Editing a minibinder against arsenate reductase

The surface covered by this binder was a largely helical patch on an arsenate reductase from Alphaproteobacteria, where leucine, valine, tryptophan and methionine side chains lay among polar and charged ones. The binder, a 78-residue miniprotein, rested against it mainly through its second helix.

The target sequence: MIKIYGIKNCDTMKRAMKYLDSQGVDYIFHDYRKDGVDEDLIRRWVMEYGLDVVLNKKGTTWRKLPESVKGSLDTQGAIKLLCENEAMIKRPVFELGDKCIIGFSKNEQNLLEEALLK

The starting binder: GYEELKKEGEELLEFLKKIKNEEDYKEFVPLYILWVFFLEELKDEPPNSKEYKELEKKLEEVKKRVEEKVKKYKKKNQ

Predicted complex (target, then binder):
């Protein structure tokens, strides 16, 4: 059983769910906008994977921010920002028991394929 | 448009650089980060698209929040 998080009607989300269907994998979809954003979950993702991974629109935008700005955003502030602005949370996120695969680029697809088949 | 909103973001950053009090500075930081992220997203959207219009609306909402905080900051520091 896999839990997949994201926003309904996103092209990437449709491709991801179609992939899971093609693999015969049962999953539950959590829509950030309909089902809400769990602060404790976002905290765990940020602590385990890093803010630059959990932020939608790439680590490049985060890396371009002035260091004084980045240094002033503490972990709680970052979590609040994500919880209040669901579009900033990376999608899809695949929850595979104890670990997550965040995104659906080629790298994440390879990781997902390996996790599901091996 | 994008260029106008980009300039407004640069002006906000210049304002932040002038804030001496750390607690006041931290109040503005999340709003500036939102601005930059929405602006980057706007840059990638066609100007006629529904997505572009929605992003402009979100940027206007952030702008309102910034203006309210700026007003309170200036009263506090007179």
């Amino acid at each position: 059983m896999i839990k997949i998080y994201g926003i309904k009607n996103c092209d990437t989300m449709k491709r991801a769910m179609k992939y899971l269907d093609s693999q015969g994998v049962d999953y539950i979809f959590h829509d950030y906008r309909k089902d809400g954003v769990d602060e404790d979950l976002i905290r765990r993702w940020v602590m385990e994977y890093g803010l630059d991974v959990v932020l939608n629109k790439k680590g490049t935008t985060w890396r371009k921010l002035p260091e004084s700005v980045k240094g002033s955003l503490d972990t709680q502030g970052a979590i609040k920002l994500l919880c209040e602005n669901e579009a900033m949370i990376k999608r899809p996120v695949f929850e595979l028991g104890d670990k997550c695969i965040i995104g659906f680029s080629k790298n994440e697809q390879n990781l997902l394929e390996e996790a599901l088949l091996k | 448009g994008y260029e106008e909103l980009k300039k407004e973001g640069e002006e906000l950053l210049e304002f932040l650089k002038k804030i001496k009090n750390e607690e006041d500075y931290k109040e503005f930081v999340p709003l500036y980060i939102l601005w930059v992220f929405f602006l980057e997203e706007l840059k990638d959207e066609p100007p006629n698209s529904k997505e572009y219009k929605e992003l402009e609306k979100k940027l206007e909402e952030v702008k309102k929040r910034v203006e309210e905080k700026v007003k309170k900051y200036k009263k506090k520091n007179q």

Nothing was measured in a lab, so every structure and outcome here was a computed prediction. A script chose the edits, and each candidate was built on and compared with the best design so far, the incumbent. Edits always refer to binder positions.

The first candidate, carrying V29A and Y32K in the second helix, was predicted to bind far less strongly than the starting design. Val29 had rested on the target's Ser72 and Leu73, and Tyr32 on its Leu65 and Val69. Shrinking one and charging the other plausibly spoiled a greasy contact surface, but the new complex could not be placed reliably, and neither edit could be blamed alone.

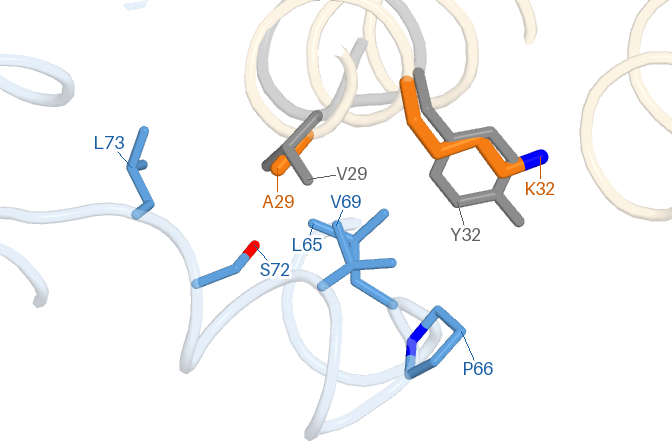
V29A and Y32K near the target's Leu65, Val69, Ser72 and Leu73, with old side chains gray, new ones orange and target residues blue. Here and below, any dashes link polar atoms that lie close in one sampled model; only those that persist from model to model count as bonds in the text.

With Y25F and F37I, the predicted affinity fell. Without its hydroxyl, position 25 lost a hydrogen bond to the target's Ser68. Isoleucine at 37 kept the target's Thr61 and Met88 but no longer reached Leu55 or Trp62, as the longer phenylalanine had. Either loss could have mattered, and the starting design stayed.

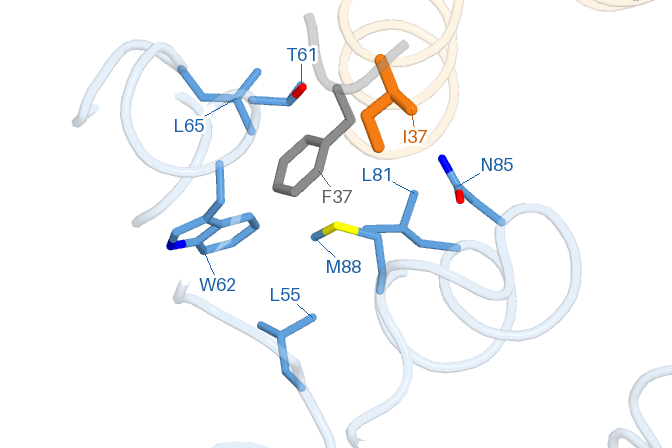
F37I with the target's Leu55, Thr61, Trp62 and Met88.

I33T was expected to weaken the complex. Ile33, midway along the second helix, had nestled among the target's Leu65, Val69, Leu73 and Leu81, while threonine touched only Leu81. A shorter side chain bearing a hydroxyl was apparently a poor match for this hydrophobic hollow.

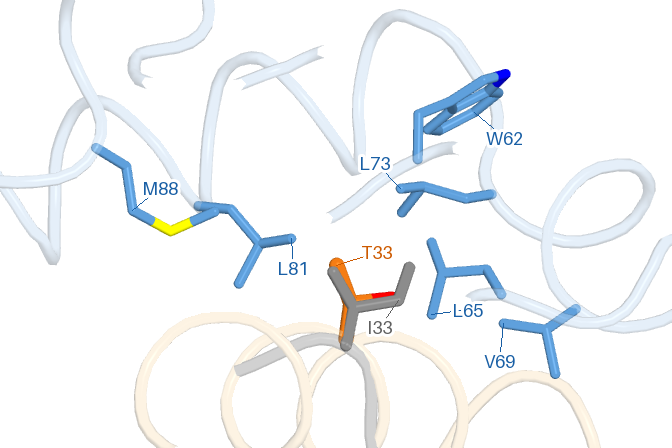
I33T among the target's Leu65, Val69, Leu73 and Leu81.

When D24G was introduced, modelled binding improved, and this candidate became the incumbent. Position 24, in the loop before the second helix, made no lasting target contact with either residue. Elsewhere, Tyr25 let go of the target's Ser68, while the binder's Pro30, Leu34 and Phe38 picked up the target's Gly77, Glu84 and Asn85, respectively. Glycine's flexible backbone may have let the helix settle differently.

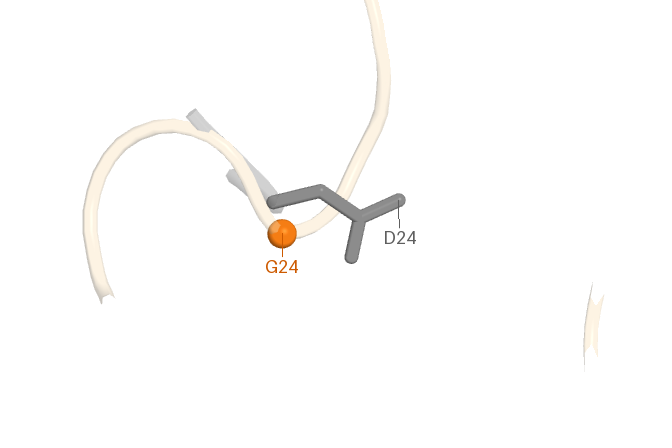
D24G, with the old binder laid onto the new pose and no target residue close enough to draw.

The E54R variant was predicted to bind about as strongly as the incumbent and was not kept. In the third helix, Glu54 had no regular partner. Arginine formed a salt bridge with the target's Glu86 but also approached its positively charged Arg33, which now paired with the binder's Glu51. Attraction and repulsion may have roughly cancelled.

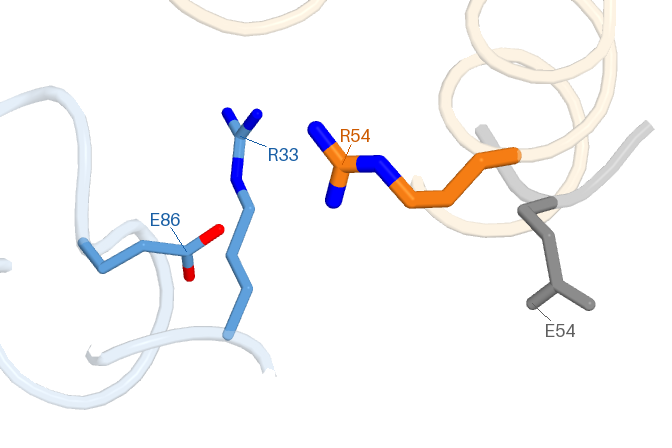
E54R with the target's Arg33 and Glu86.

With P30M and R65H, the computed affinity dropped sharply. Pro30, in the second helix, had lain against the target's Gly77 and Leu81, whereas methionine lay against Lys80 and Leu81. In the third helix, the binder's Arg65 had formed a salt bridge with the target's Glu84, despite the like charge of Lys80 nearby, and histidine kept no steady contact. The binder's Leu34 also lost its packing on the target's Leu81 and Glu84. The broken bridge was a reasonable suspect, though the edits were not separated.

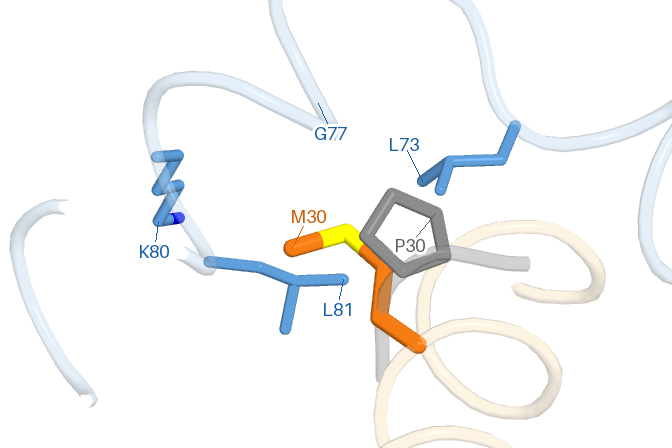
P30M beside the target's Gly77, Lys80 and Leu81.

V36A was expected to weaken the complex greatly. Val36, one turn beyond Ile33, had pressed on the target's Leu65, and alanine only grazed that residue and Thr61. The binder's Ile33 also lost the target's Trp62, and its Glu41 lost a hydrogen bond to the target's Asn85. Removing two methyl groups seemed to unsettle packing well beyond the edited site.

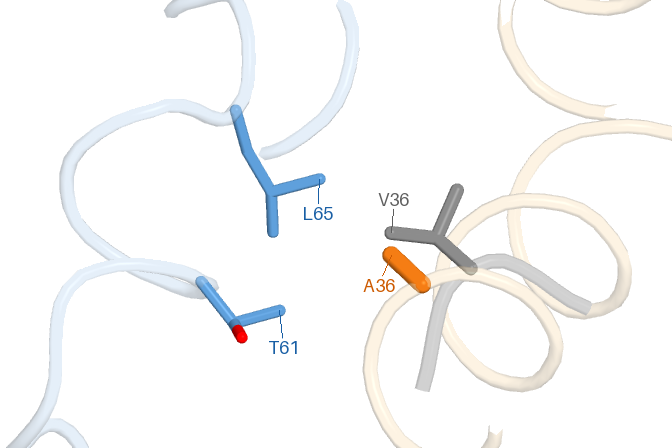
V36A with the target's Thr61 and Leu65.

When P30V went into the incumbent, predicted binding declined. The binder adopted a different pose, with valine against the target's Phe94 and Leu96 instead of proline's Gly77 and Leu81. With the whole arrangement changed, these contacts said little about how valine fitted the original site.

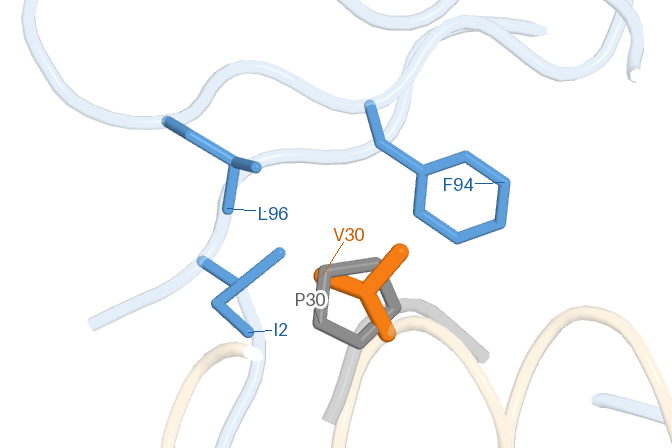
P30V near the target's Phe94 and Leu96, with the old binder laid onto the new pose.

The variant with V29A alone was predicted to bind less strongly. Valine had covered the target's Val69, Ser72 and Leu73, while alanine merely brushed Val69 and Ser72. The binder's Tyr25 gained hydrogen bonds to the target's Ser68 and the backbone of Val69, but these apparently could not replace the lost packing.

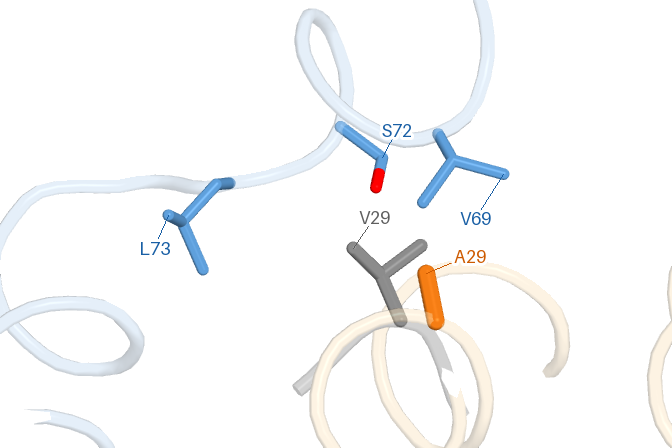
V29A with the target's Val69, Ser72 and Leu73.

With F38W, the modelled affinity stayed about where it was, and the incumbent remained. Both rings at this second-helix position leaned on the target's Asn85. There seemed to be room for tryptophan, but its extra surface found no new partner.

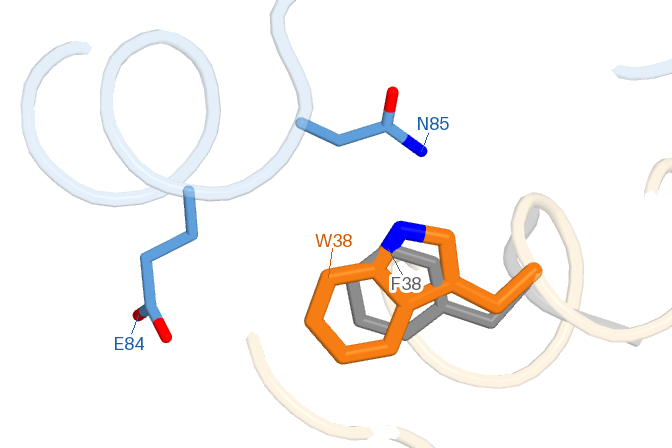
F38W beside the target's Glu84 and Asn85.

P30H was expected to strengthen the complex, and it joined D24G in a new incumbent. Histidine gave up proline's contact with the target's Gly77, kept Leu81, packed against Lys80 and hydrogen-bonded to Glu84. The binder's Lys26 also gained a salt bridge to the target's Asp74. The earlier methionine candidate had shown the same packing partners and that bridge, so the bond to Glu84 looked like histidine's distinctive contribution, though R65H clouded the comparison. A ring that could both pack and donate a hydrogen bond suited this partly greasy, partly charged spot.

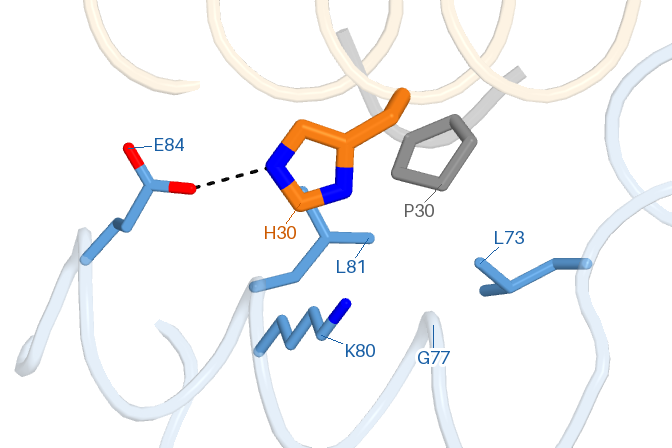
P30H with the target's Gly77, Lys80, Leu81 and Glu84.

When N21K and E54R were introduced together, computed binding improved, and both were carried forward. In the loop after the first helix, Lys21 just skimmed the target's Ser68, where asparagine had made no steady contact. Arg54 again paired with the target's Glu86 while close to Arg33, and the binder's Glu51 again bridged to that arginine. E54R alone had made little difference, but before His30 was present, so the gain could have come from Lys21, from Arg54 in its new setting, or from both.

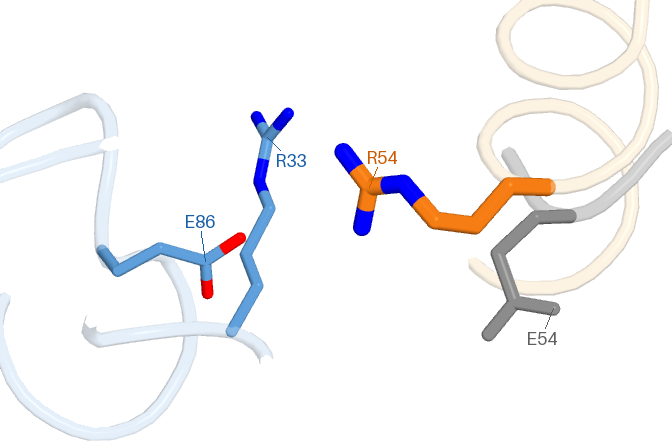
E54R, one of the candidate's two edits, with the target's Arg33 and Glu86.

The I33F variant was predicted to bind less strongly. Phenylalanine kept isoleucine's partners on the target, Leu65, Val69, Leu73 and Leu81, and added Trp62. However, the binder's Val36 slid from the target's Leu65 to Thr61, to which the binder's Glu40 now hydrogen-bonded. The ring may have been bulky enough to push the helix out of its seat. Together with the threonine result, this suggested a hollow selective for both size and hydrophobicity.

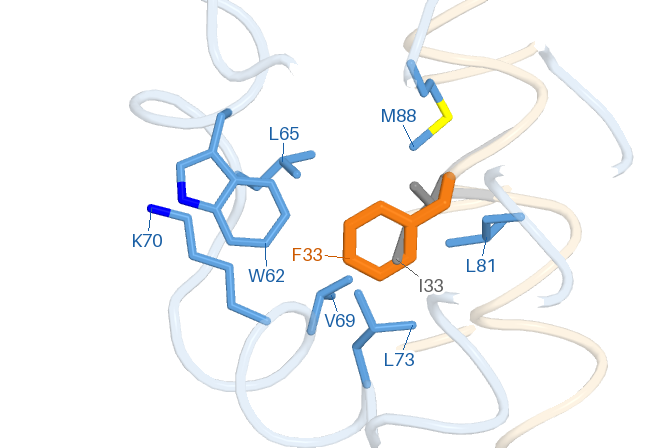
I33F among the target's Trp62, Leu65, Val69, Leu73 and Leu81.

With K17E and K26S, the predicted affinity fell. Position 17, in the first helix, went from having no regular partner to hydrogen-bonding with the target's Ser68. Early in the second helix, serine abandoned Lys26's salt bridge to the target's Asp74. Trading a charge pair for a hydrogen bond may have been the cost, though neither edit was tested alone.

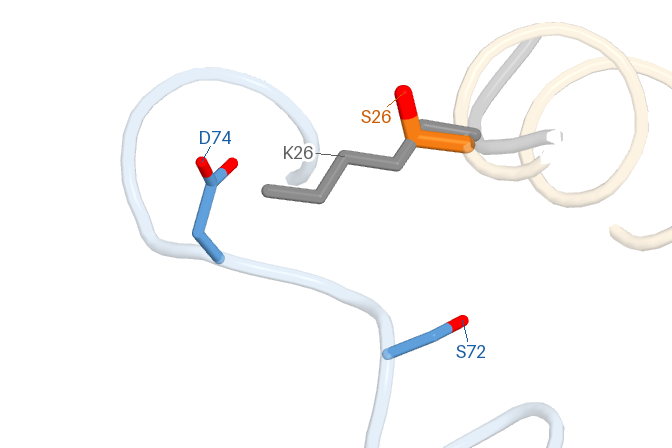
K26S near the target's Ser72 and Asp74.

F38N was expected to weaken the complex. Asparagine hardly reached the target's Asn85, which phenylalanine had covered. The binder's Glu41, a turn away, lost both its hydrogen bond to that residue and its packing on the target's Ala87. The ring may have been helping to hold its neighbour in place.

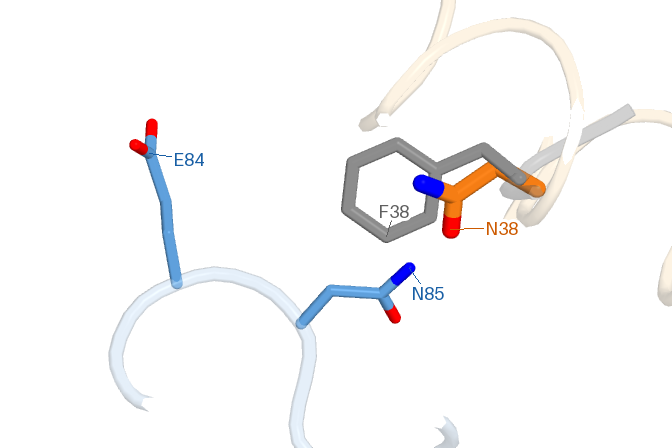
F38N with the target's Glu84 and Asn85.

When F37M and E40D were introduced, modelled binding held roughly steady, and neither was kept. Methionine retained the target's Met88 but lost phenylalanine's contacts with Thr61 and Trp62. At the nearby position 40, aspartate touched the target's Thr61 as glutamate had and added a hydrogen bond to it. A loss and a gain may have offset each other, or both may have been minor.

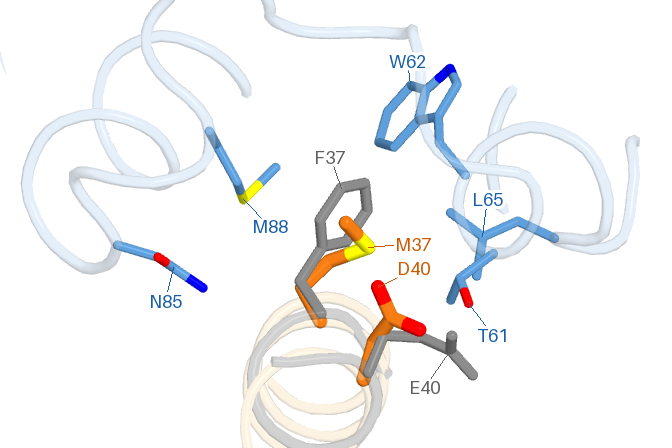
F37M and E40D with the target's Thr61, Trp62 and Met88.

The F38D variant was predicted to bind less strongly. Aspartate replaced the ring's packing on the target's Asn85 with a hydrogen bond, but the binder's Glu41 again lost its hold on the target's Asn85 and Ala87. With tryptophan tolerated and both small polar residues disfavored, position 38 appeared to need a broad side chain even though its partner was polar.

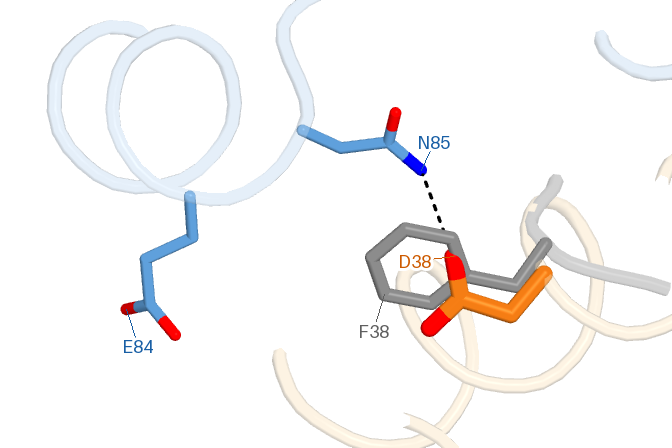
F38D with the target's Glu84 and Asn85.

The best design overall carried N21K, D24G, P30H and E54R. It was predicted to bind far more strongly than the starting design, and its interface was modelled with confidence.

The final binder: GYEELKKEGEELLEFLKKIKKEEGYKEFVHLYILWVFFLEELKDEPPNSKEYKRLEKKLEEVKKRVEEKVKKYKKKNQ

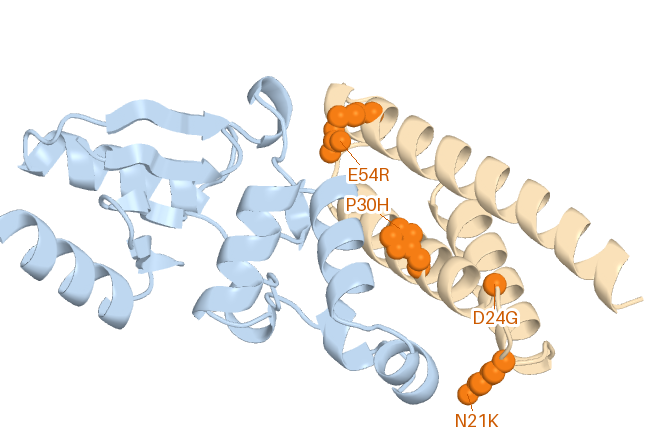
The final complex, with the target pale blue, the binder pale orange and side chains that differ from the start as orange spheres.

For this target, the predictions favored a helix presenting a closely fitted hydrophobic stripe. The binder's Val29, Ile33 and Val36 covered the target's Leu65, Val69, Leu73 and Leu81, and medium-sized aliphatic side chains did best there. Alanine at 29 or 36, and threonine or phenylalanine at 33, were the choices to avoid. Tyr32 and Phe37 extended the stripe, the latter onto the target's Thr61, Trp62 and Met88, though both were only edited in pairs. Position 38 favored an aromatic ring over the target's Asn85, rather than a small polar group.

Around the stripe, the predictions favored glycine in the binder's loop at 24 and histidine at 30, within reach of the target's Glu84. The best design also paired its Lys26, Arg65 and Arg54 with the target's Asp74, Glu84 and Glu86, respectively, and its Glu51 with the target's Arg33, although no single bridge was shown to be essential. Above all, the predictions favored keeping the central packing intact, since new hydrogen bonds repeatedly failed to rescue candidates that disturbed it.